A protein surface that mixes lysines and arginines with exposed nonpolar side chains poses a double problem: a binder has to cover the greasy groups while leaving the charges paired or in water. Such a site lies on this KEOPS complex subunit from Candidatus Bathyarchaeota, of which the sequence here may be a single domain.

Target: MGKARFKATIRFEAKNFRVAKAIALSVTPDNLTAPKGLKVKTMAVGRMVVSTVECNKSFETFLSTINDLIVCLQATEKSLRVV

Starting antibody Fv: VH: QVQLQQSGPGLVKPSGTLSLTCAVSGASITEENQLSWVRQSPGRGLEWIGGIFVDGTPYYSPSLKSRVTMSVDQPKNQFSLHLTSVTAADTAVYYCARESIRDEYWGQGTLVTVSS VL: DIQLTQSPSSLSVSVGDRVTITCRASQAIYRNLAWYQQKPGKAPKLLLYAVSIRLSGVPSRFSGSGSGTDFTLTISSLQPEDFATYYCQHEDDVYFFGGGTKVEIK

A model of the two together, with the target as the first chain:
């Protein structure tokens, strides 16, 4: 078995590559260190935003991480709509 | 250091095909990149021609869509532009660009003149 | 179609001056607006995207702002290397470029 006990992928299509890129960069932590056993990665692939969560901790930690990621993605998408 | 090197003829006859290739060094072309062509002329300014992804999915400017084809050769780390049925209005400096999440690199530019 | 109108078309400034360049869209747009710098004989260079996000290596004296149809690029203290033409750009399915603003060092 691999290292991840729990894995999820969240994907959605952005309007274009520039929007996908902006979302991916905005949710990619510069100084946020994920705890050991938790890995979150967000990429822009074509016009798709693709987030992957891998967790070796409890299922509760896994779900909490997914919820935090979704909240962050929603906040980022809203800020890109407001100029 | 990532560099984009353009190649292709600088003179094309009217009604011919403009063909340019962009070779990327210092980084690989991946699924996380958009590969673009832009042209610049004194009369038109900067004009985006199109972009393509490594899976072959293109997005072309509507004004050029009927005459433009782009392609990616991922093993050679190159991508190409073909513009058919050219006229004097297509005379411009043509640039390639590789866009990624954190950076954007452009080729050196190629002046293409459409003339008899 | 979205048109981007830049003003001024050119300006003469001194080193150290605060420079403001505007870009007006013909209709309200999302925050997908970018700023490019182009020096003579060189390809354009992306400075900012999503209105205010600087690319790595772009000096902090460059900043962007805007809402609705009006967007600005600000250079807080002009340096000699900032002599260039600046373009705004909006991306939807295609790129829309402004006509440019030439910044000349007085």
């Amino acid at each position: 078995m691999g290292k991840a006990r729990f894995k999820a992928t969240i994907r959605f299509e952005a309007k274009n590559f520039r929007v996908a890129k902006a979302i991916a960069l905005s949710v990619t932590p510069d100084n946020l260190t994920a705890p050991k056993g938790l890995k979150v990665k967000t990429m822009a692939v074509g016009r798709m935003v693709v987030s992957t969560v891998e967790c070796n901790k409890s299922f509760e930690t896994f779900l909490s991480t997914i919820n935090d990621l979704i909240v962050c993605l929603q906040a980022t998408e809203k800020s890109l709509r407001v100029v | 250091q990532v560099q984009l090197q353009q190649s292709g003829p600088g003179l094309v006859k009217p009604s011919g095909t403009l063909s340019l290739t962009c070779a990327v060094s210092g980084a690989s072309i991946t699924e996380e990149n958009q590969l673009s062509w832009v042209r610049q002329s004194p009369g038109r300014g900067l004009e985006w021609i199109g972009g393509i992804f490594v899976d072959g999915t293109p997005y072309y400017s509507p004004s050029l869509k009927s005459r433009v084809t782009m392609s990616v050769d991922q093993p050679k780390n190159q991508f190409s532009l073909h513009l058919t049925s050219v006229t004097a209005a297509d005379t411009a400096v043509y640039y390639c660009a590789r866009e990624s999440i954190r950076d954007e690199y452009w080729g050196q530019g190629t002046l293409v003149t459409v003339s008899s | 179609d979205i048109q981007l109108t830049q003003s001024p078309s050119s300006l003469s400034v001194s080193v150290g001056d605060r420079v403001t360049i505007t870009c007006r869209a013909s209709q309200a747009i999302y925050r997908n607006l970018a700023w490019y710098q182009q020096k003579p004989g060189k390809a354009p260079k992306l400075l900012l995207y999503a209105v205010s996000i600087r690319l790595s290596g772009v000096p902090s004296r460059f900043s962007g702002s805007g809402s609705g149809t009006d967007f600005t690029l600000t250079i807080s203290s002009l340096q000699p290397e900032d002599f260039a033409t600046y373009y705004c750009q909006h991306e939807d399915d295609v790129y829309f470029f402004g006509g440019g603003t030439k910044v000349e060092i007085k």

Binder residues are marked heavy or light, and unmarked residues belong to the target. Numbering runs sequentially along each chain and follows no antibody scheme. All structures and outcomes described here are computed predictions, not measurements.

The first candidate carries light Y95E, in CDR-L3. The starting design cannot be placed reliably on the target, so the tyrosine's partners are unknown. The edit comes out behind in the prediction. Its pose is also uncertain, and no contact can explain the loss.

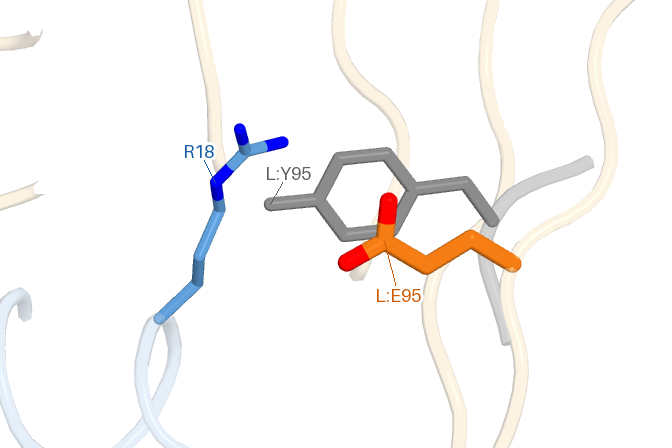
Light Y95E near R18, with the old side chain in gray, the new one in orange and target residues in blue. Throughout, dashed lines are the polar contacts of just the one model drawn; the text follows the consensus of the predictions, so the two can differ.

Heavy E99L replaces a CDR-H3 acid whose partners are likewise unknown. Predicted affinity is lower than for the start. No dependable pose emerges, so it is only a conjecture that the charge suits this basic surface.

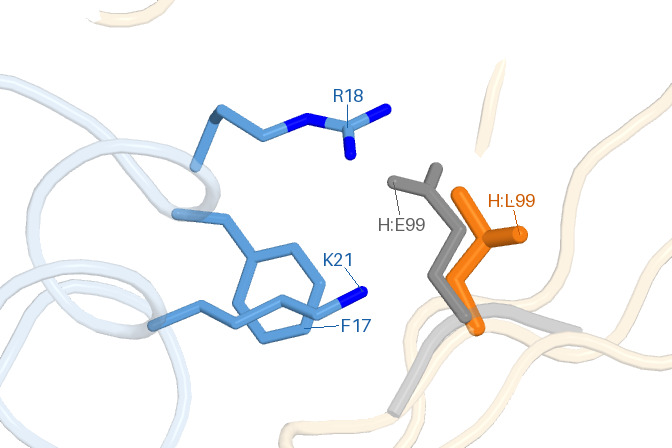
Heavy E99L with F17, R18 and K21.

Light L33Y puts an aromatic ring in CDR-L1, replacing a leucine with no assignable contacts. This candidate is superior by the score and becomes the current lead. The complex now has a defined pose, yet the tyrosine makes no consistent contact with the target. It may act indirectly, by shaping the loop.

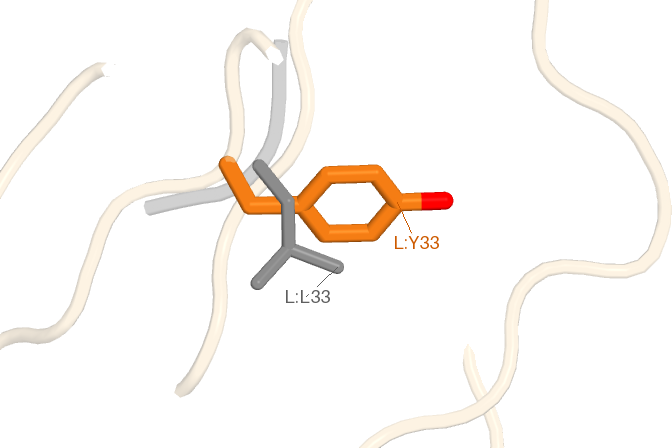
Light L33Y, with no target residue near enough to be drawn.

Light E91Q neutralizes a CDR-L3 residue that lies against N16 and R18, hydrogen-bonding to N16 through its own backbone and also to the backbone of R18. The prediction is essentially unchanged, and the edit is not kept. Glutamine retains the bond to N16 and the packing against R18, while light N32 loses its bond to N16. The charge appears dispensable here.

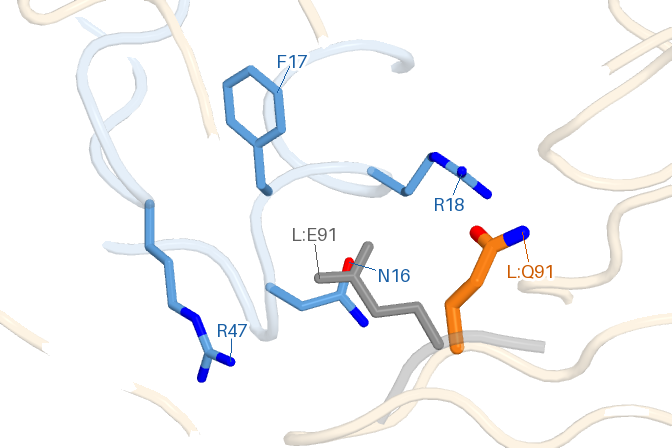
Light E91Q with N16, F17, R18 and R47.

Heavy Q34T shortens a CDR-H1 residue that rests on F17. The candidate falls far behind the current lead in the prediction. It no longer docks convincingly, which suggests that glutamine's reach toward F17, or its support of the loop, helps hold the arrangement together.

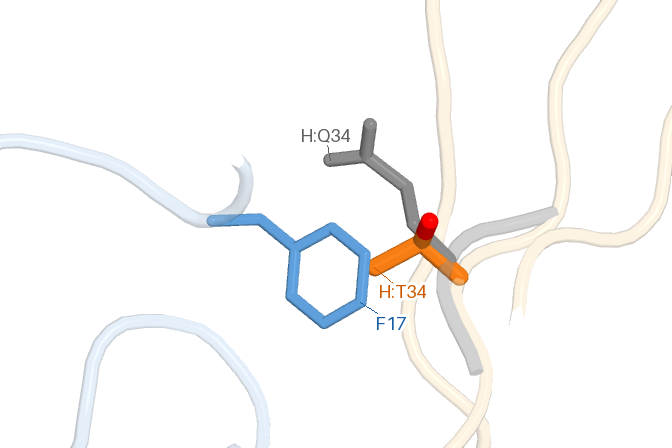
Heavy Q34T beside F17.

Light R31K and light N32V come together in CDR-L1. The arginine lies along L80, R81 and V82 and shares a backbone hydrogen bond with L80; the asparagine bonds to N16 and touches V19. Predicted affinity is higher, and both edits pass into the current lead. Lysine keeps the arginine's contacts, valine meets A22, and light Y49 gains a bond to the R18 backbone. Salt bridges from light D92 to K15 and light D93 to R47 disappear, as does the contact of heavy I101 with L25. A small nonpolar group may suit the helix face at A22, but neither edit can be credited alone.

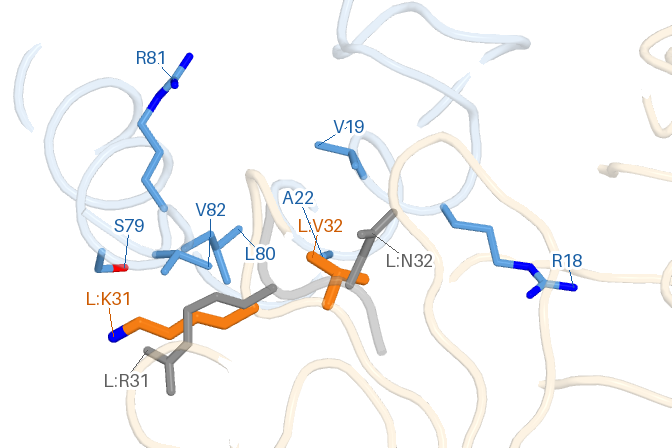
Light R31K and light N32V with R18, V19, A22, L80, R81 and V82.

Light Y30I alters a CDR-L1 tyrosine that contacts K15, V19, E77, L80 and R81 and hydrogen-bonds to E77 and R81. By the score, the result is greatly inferior. Isoleucine reaches only K15, and light V32 leaves A22, although the light D92 salt bridge returns. The ring and hydroxyl probably span two target segments in a way that a short aliphatic group cannot.

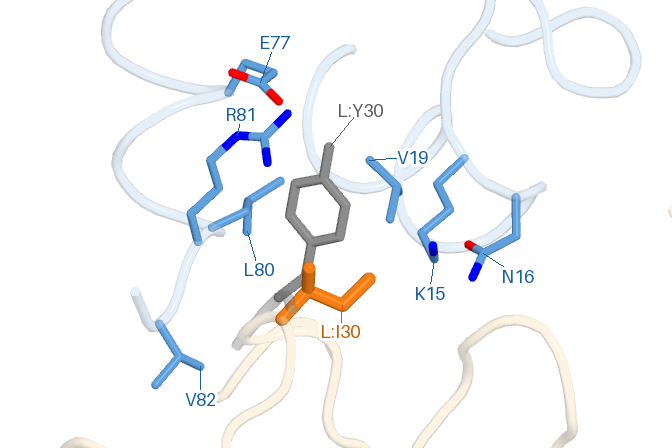
Light Y30I with K15, V19, E77, L80 and R81.

In CDR-H1, heavy E32W enlarges a residue that leans on M43. It comes out behind in the prediction. Tryptophan sits on V45 instead, while heavy I101 regains L25 and light D92 regains K15. The bulky ring may fit this strand less well than glutamate does.

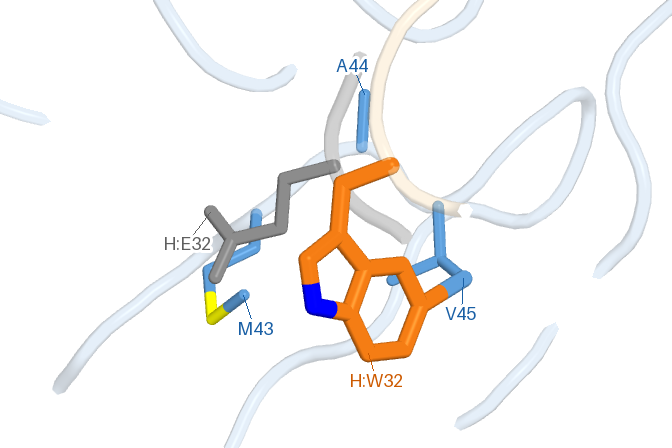
Heavy E32W along M43, A44 and V45.

Light K31I puts a branched side chain where lysine runs along L80, R81 and V82. Predicted affinity drops. The backbone bond to L80 survives, but contact with R81 is lost, and among several shifts elsewhere light E91 loses a salt bridge to R18. A long, flexible chain seems better able to follow this stretch.

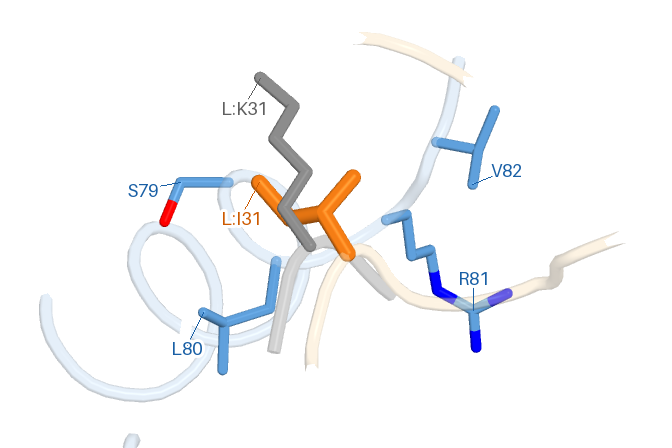
Light K31I with S79, L80, R81 and V82.

Light Y49W changes a framework residue that covers R18, K21, A22 and L25 and bonds to the R18 backbone. The candidate scores level with the current lead, which stays. Tryptophan covers the same residues without that bond, and contacts elsewhere are both gained and lost. Aromatic coverage of the helix may matter more than the hydroxyl.

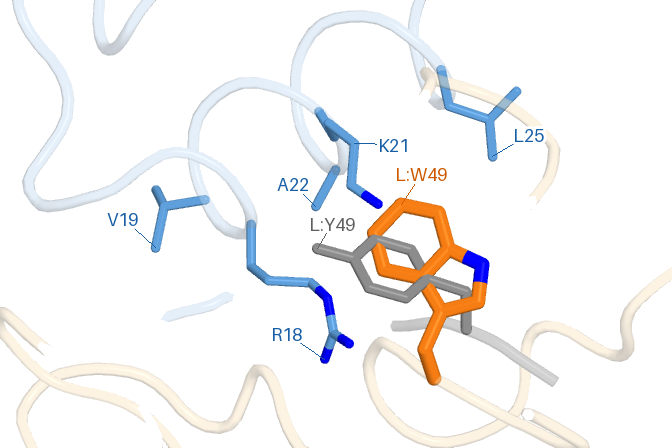
Light Y49W with R18, V19, K21, A22 and L25.

Light I53Y replaces a CDR-L2 isoleucine in contact with L25. Predicted affinity hardly moves, so isoleucine is retained. Tyrosine touches S26 as well as L25, an extension that apparently adds little.

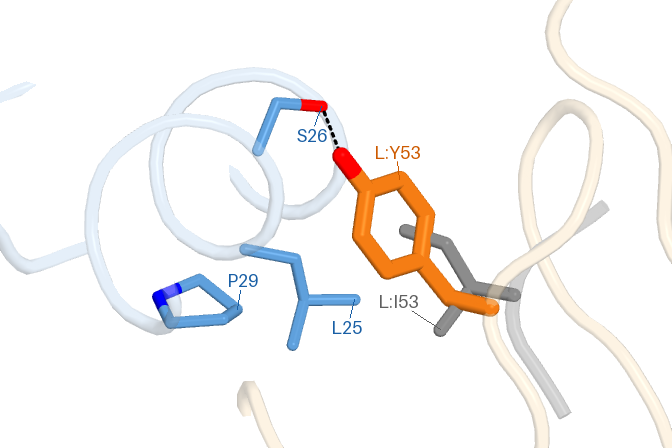
Light I53Y near L25, S26 and P29.

Heavy F53D introduces an acid in CDR-H2, where phenylalanine sits against F17 and G46. The candidate comes out far behind in the prediction. Aspartate forms a salt bridge with R47, and heavy Y59 also bonds to that arginine, but the ring's packing is gone and neighboring contacts rearrange. An ion pair is probably poor compensation for uncovering F17.

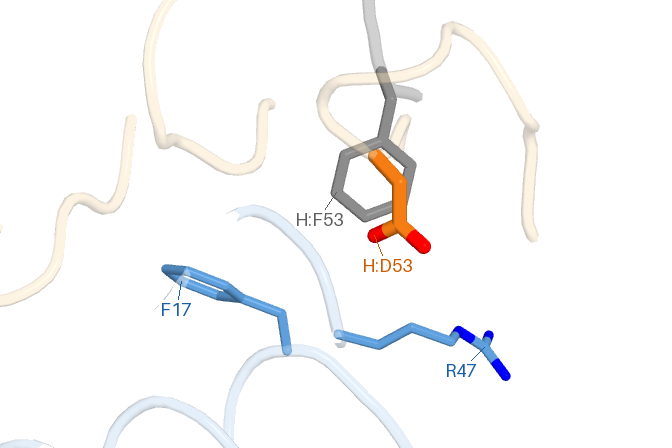
Heavy F53D with F17 and R47, the old binder laid onto the new pose.

Light K31N exchanges the lysine lying along L80, R81 and V82 for a short amide. This is inferior by the score. Asparagine keeps only the backbone bond to L80, and light E91 loses its bond to N16. As with isoleucine, reduced side-chain packing is the likely cost.

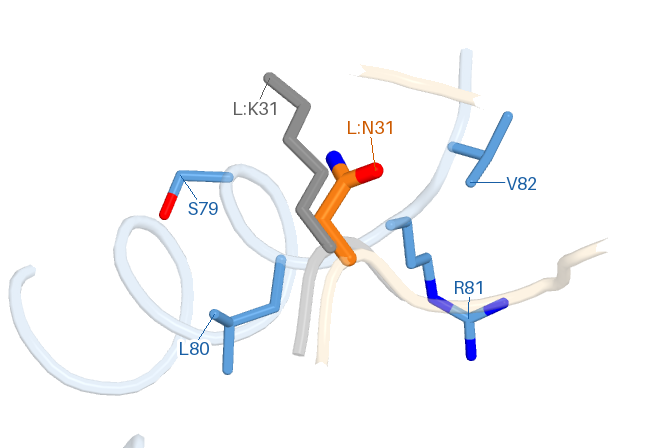
Light K31N with S79, L80, R81 and V82.

Heavy I101L is paired with light I29R. The heavy isoleucine, in CDR-H3, touches K21, A24 and A44; the light one, in CDR-L1, touches K15 and pairs backbones with V82. The prediction shows no clear difference, and neither edit is carried forward. Leucine lies on K21 and L25, while arginine keeps the V82 bond but brings its positive charge near K15. Both edits may be tolerated, or their effects may cancel.

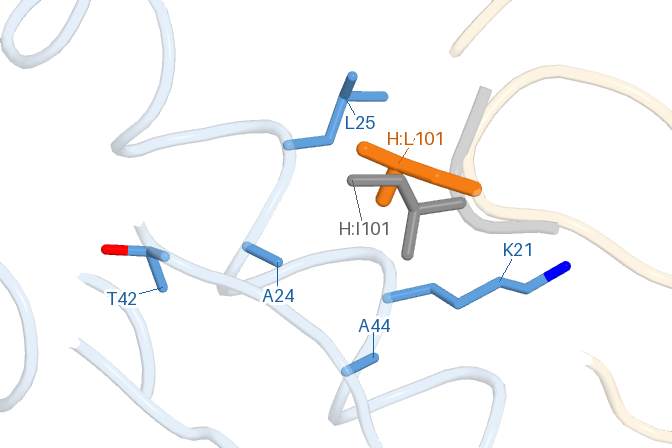
Heavy I101L with K21, A24, L25, T42 and A44.

Heavy E32D shortens the glutamate on M43 by one methylene. Predicted affinity is lower. Aspartate only grazes F17, M43, A44 and V45. Since the charge is preserved, and tryptophan also gives up M43, a proper fit against the methionine seems to be what counts.

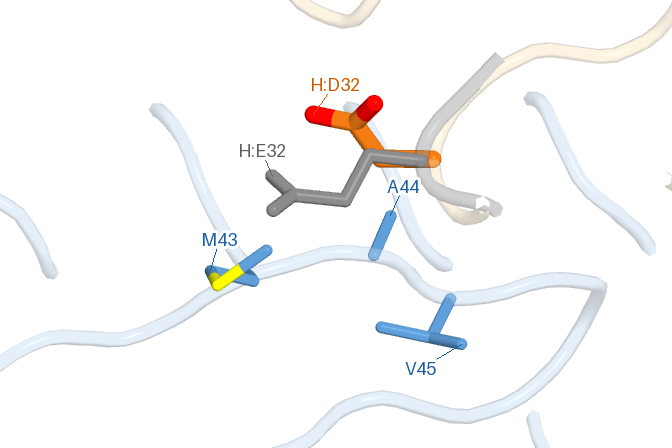
Heavy E32D along M43, A44 and V45.

Light E91G removes the side chain of a residue that, in the current lead, lies against R18, forms a salt bridge with it, and bonds through its backbone to N16. The candidate comes out ahead in the prediction and is kept. Glycine has no persistent target contact. Heavy Y59 trades packing against R47 for a hydrogen bond, light D93 pairs with R47, light V32 shifts from A22 to V19, and heavy S100 loses a backbone bond to K21. Because glutamine makes no difference on an earlier lead, the gain plausibly comes from added room or flexibility more than from removal of charge.

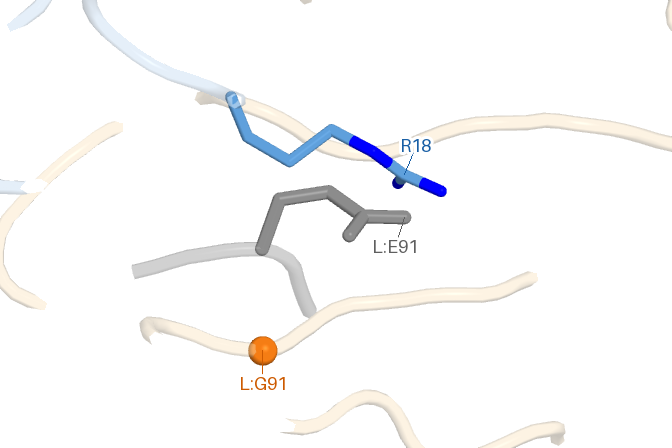
Light E91G beside R18.

This candidate is the best overall, combining light R31K, N32V, L33Y and E91G. Its predicted affinity is far higher than that of the start, and its interface is modelled with moderate confidence.

Final design: VH: QVQLQQSGPGLVKPSGTLSLTCAVSGASITEENQLSWVRQSPGRGLEWIGGIFVDGTPYYSPSLKSRVTMSVDQPKNQFSLHLTSVTAADTAVYYCARESIRDEYWGQGTLVTVSS VL: DIQLTQSPSSLSVSVGDRVTITCRASQAIYKVYAWYQQKPGKAPKLLLYAVSIRLSGVPSRFSGSGSGTDFTLTISSLQPEDFATYYCQHGDDVYFFGGGTKVEIK

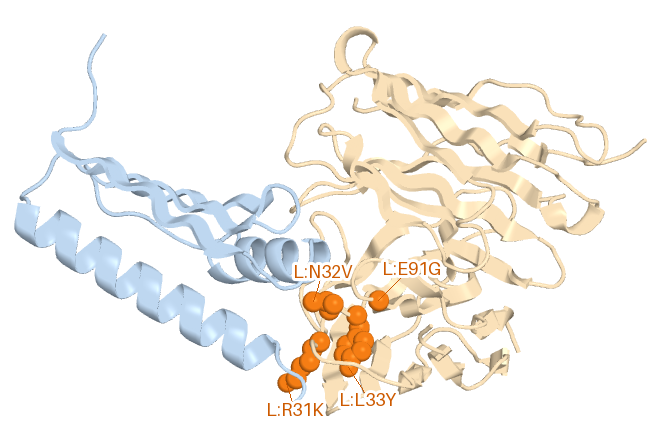
The final complex, with the target in pale blue, the binder in pale orange and the side chains that differ from the start as orange spheres.

Against this target, the predictions depend most on tyrosine at light 30, reaching from K15 and V19 to E77 and R81, and on phenylalanine at heavy 53 and glutamine at heavy 34, both against F17. They favor a long, flexible side chain at light 31 along L80 to V82, accompanied by valine at light 32, and glutamate at heavy 32 on M43. Either tyrosine or tryptophan serves at light 49, and either isoleucine or tyrosine at light 53. Glycine at light 91 and tyrosine at light 33 appear to help indirectly.

In the final model, heavy E99 pairs with R18 and K21, light D93 with R47, and heavy R102 with D30, while light Y95 rests on R18. Of these, only heavy 99 and light 95 are tested, before any pose is defined, and the original residues score better. The predictions disfavor trading the key aromatic rings for smaller groups, shortening the side chains that reach F17, M43 or R81, placing a bulky ring at heavy 32, and giving up packing on F17 to gain a salt bridge.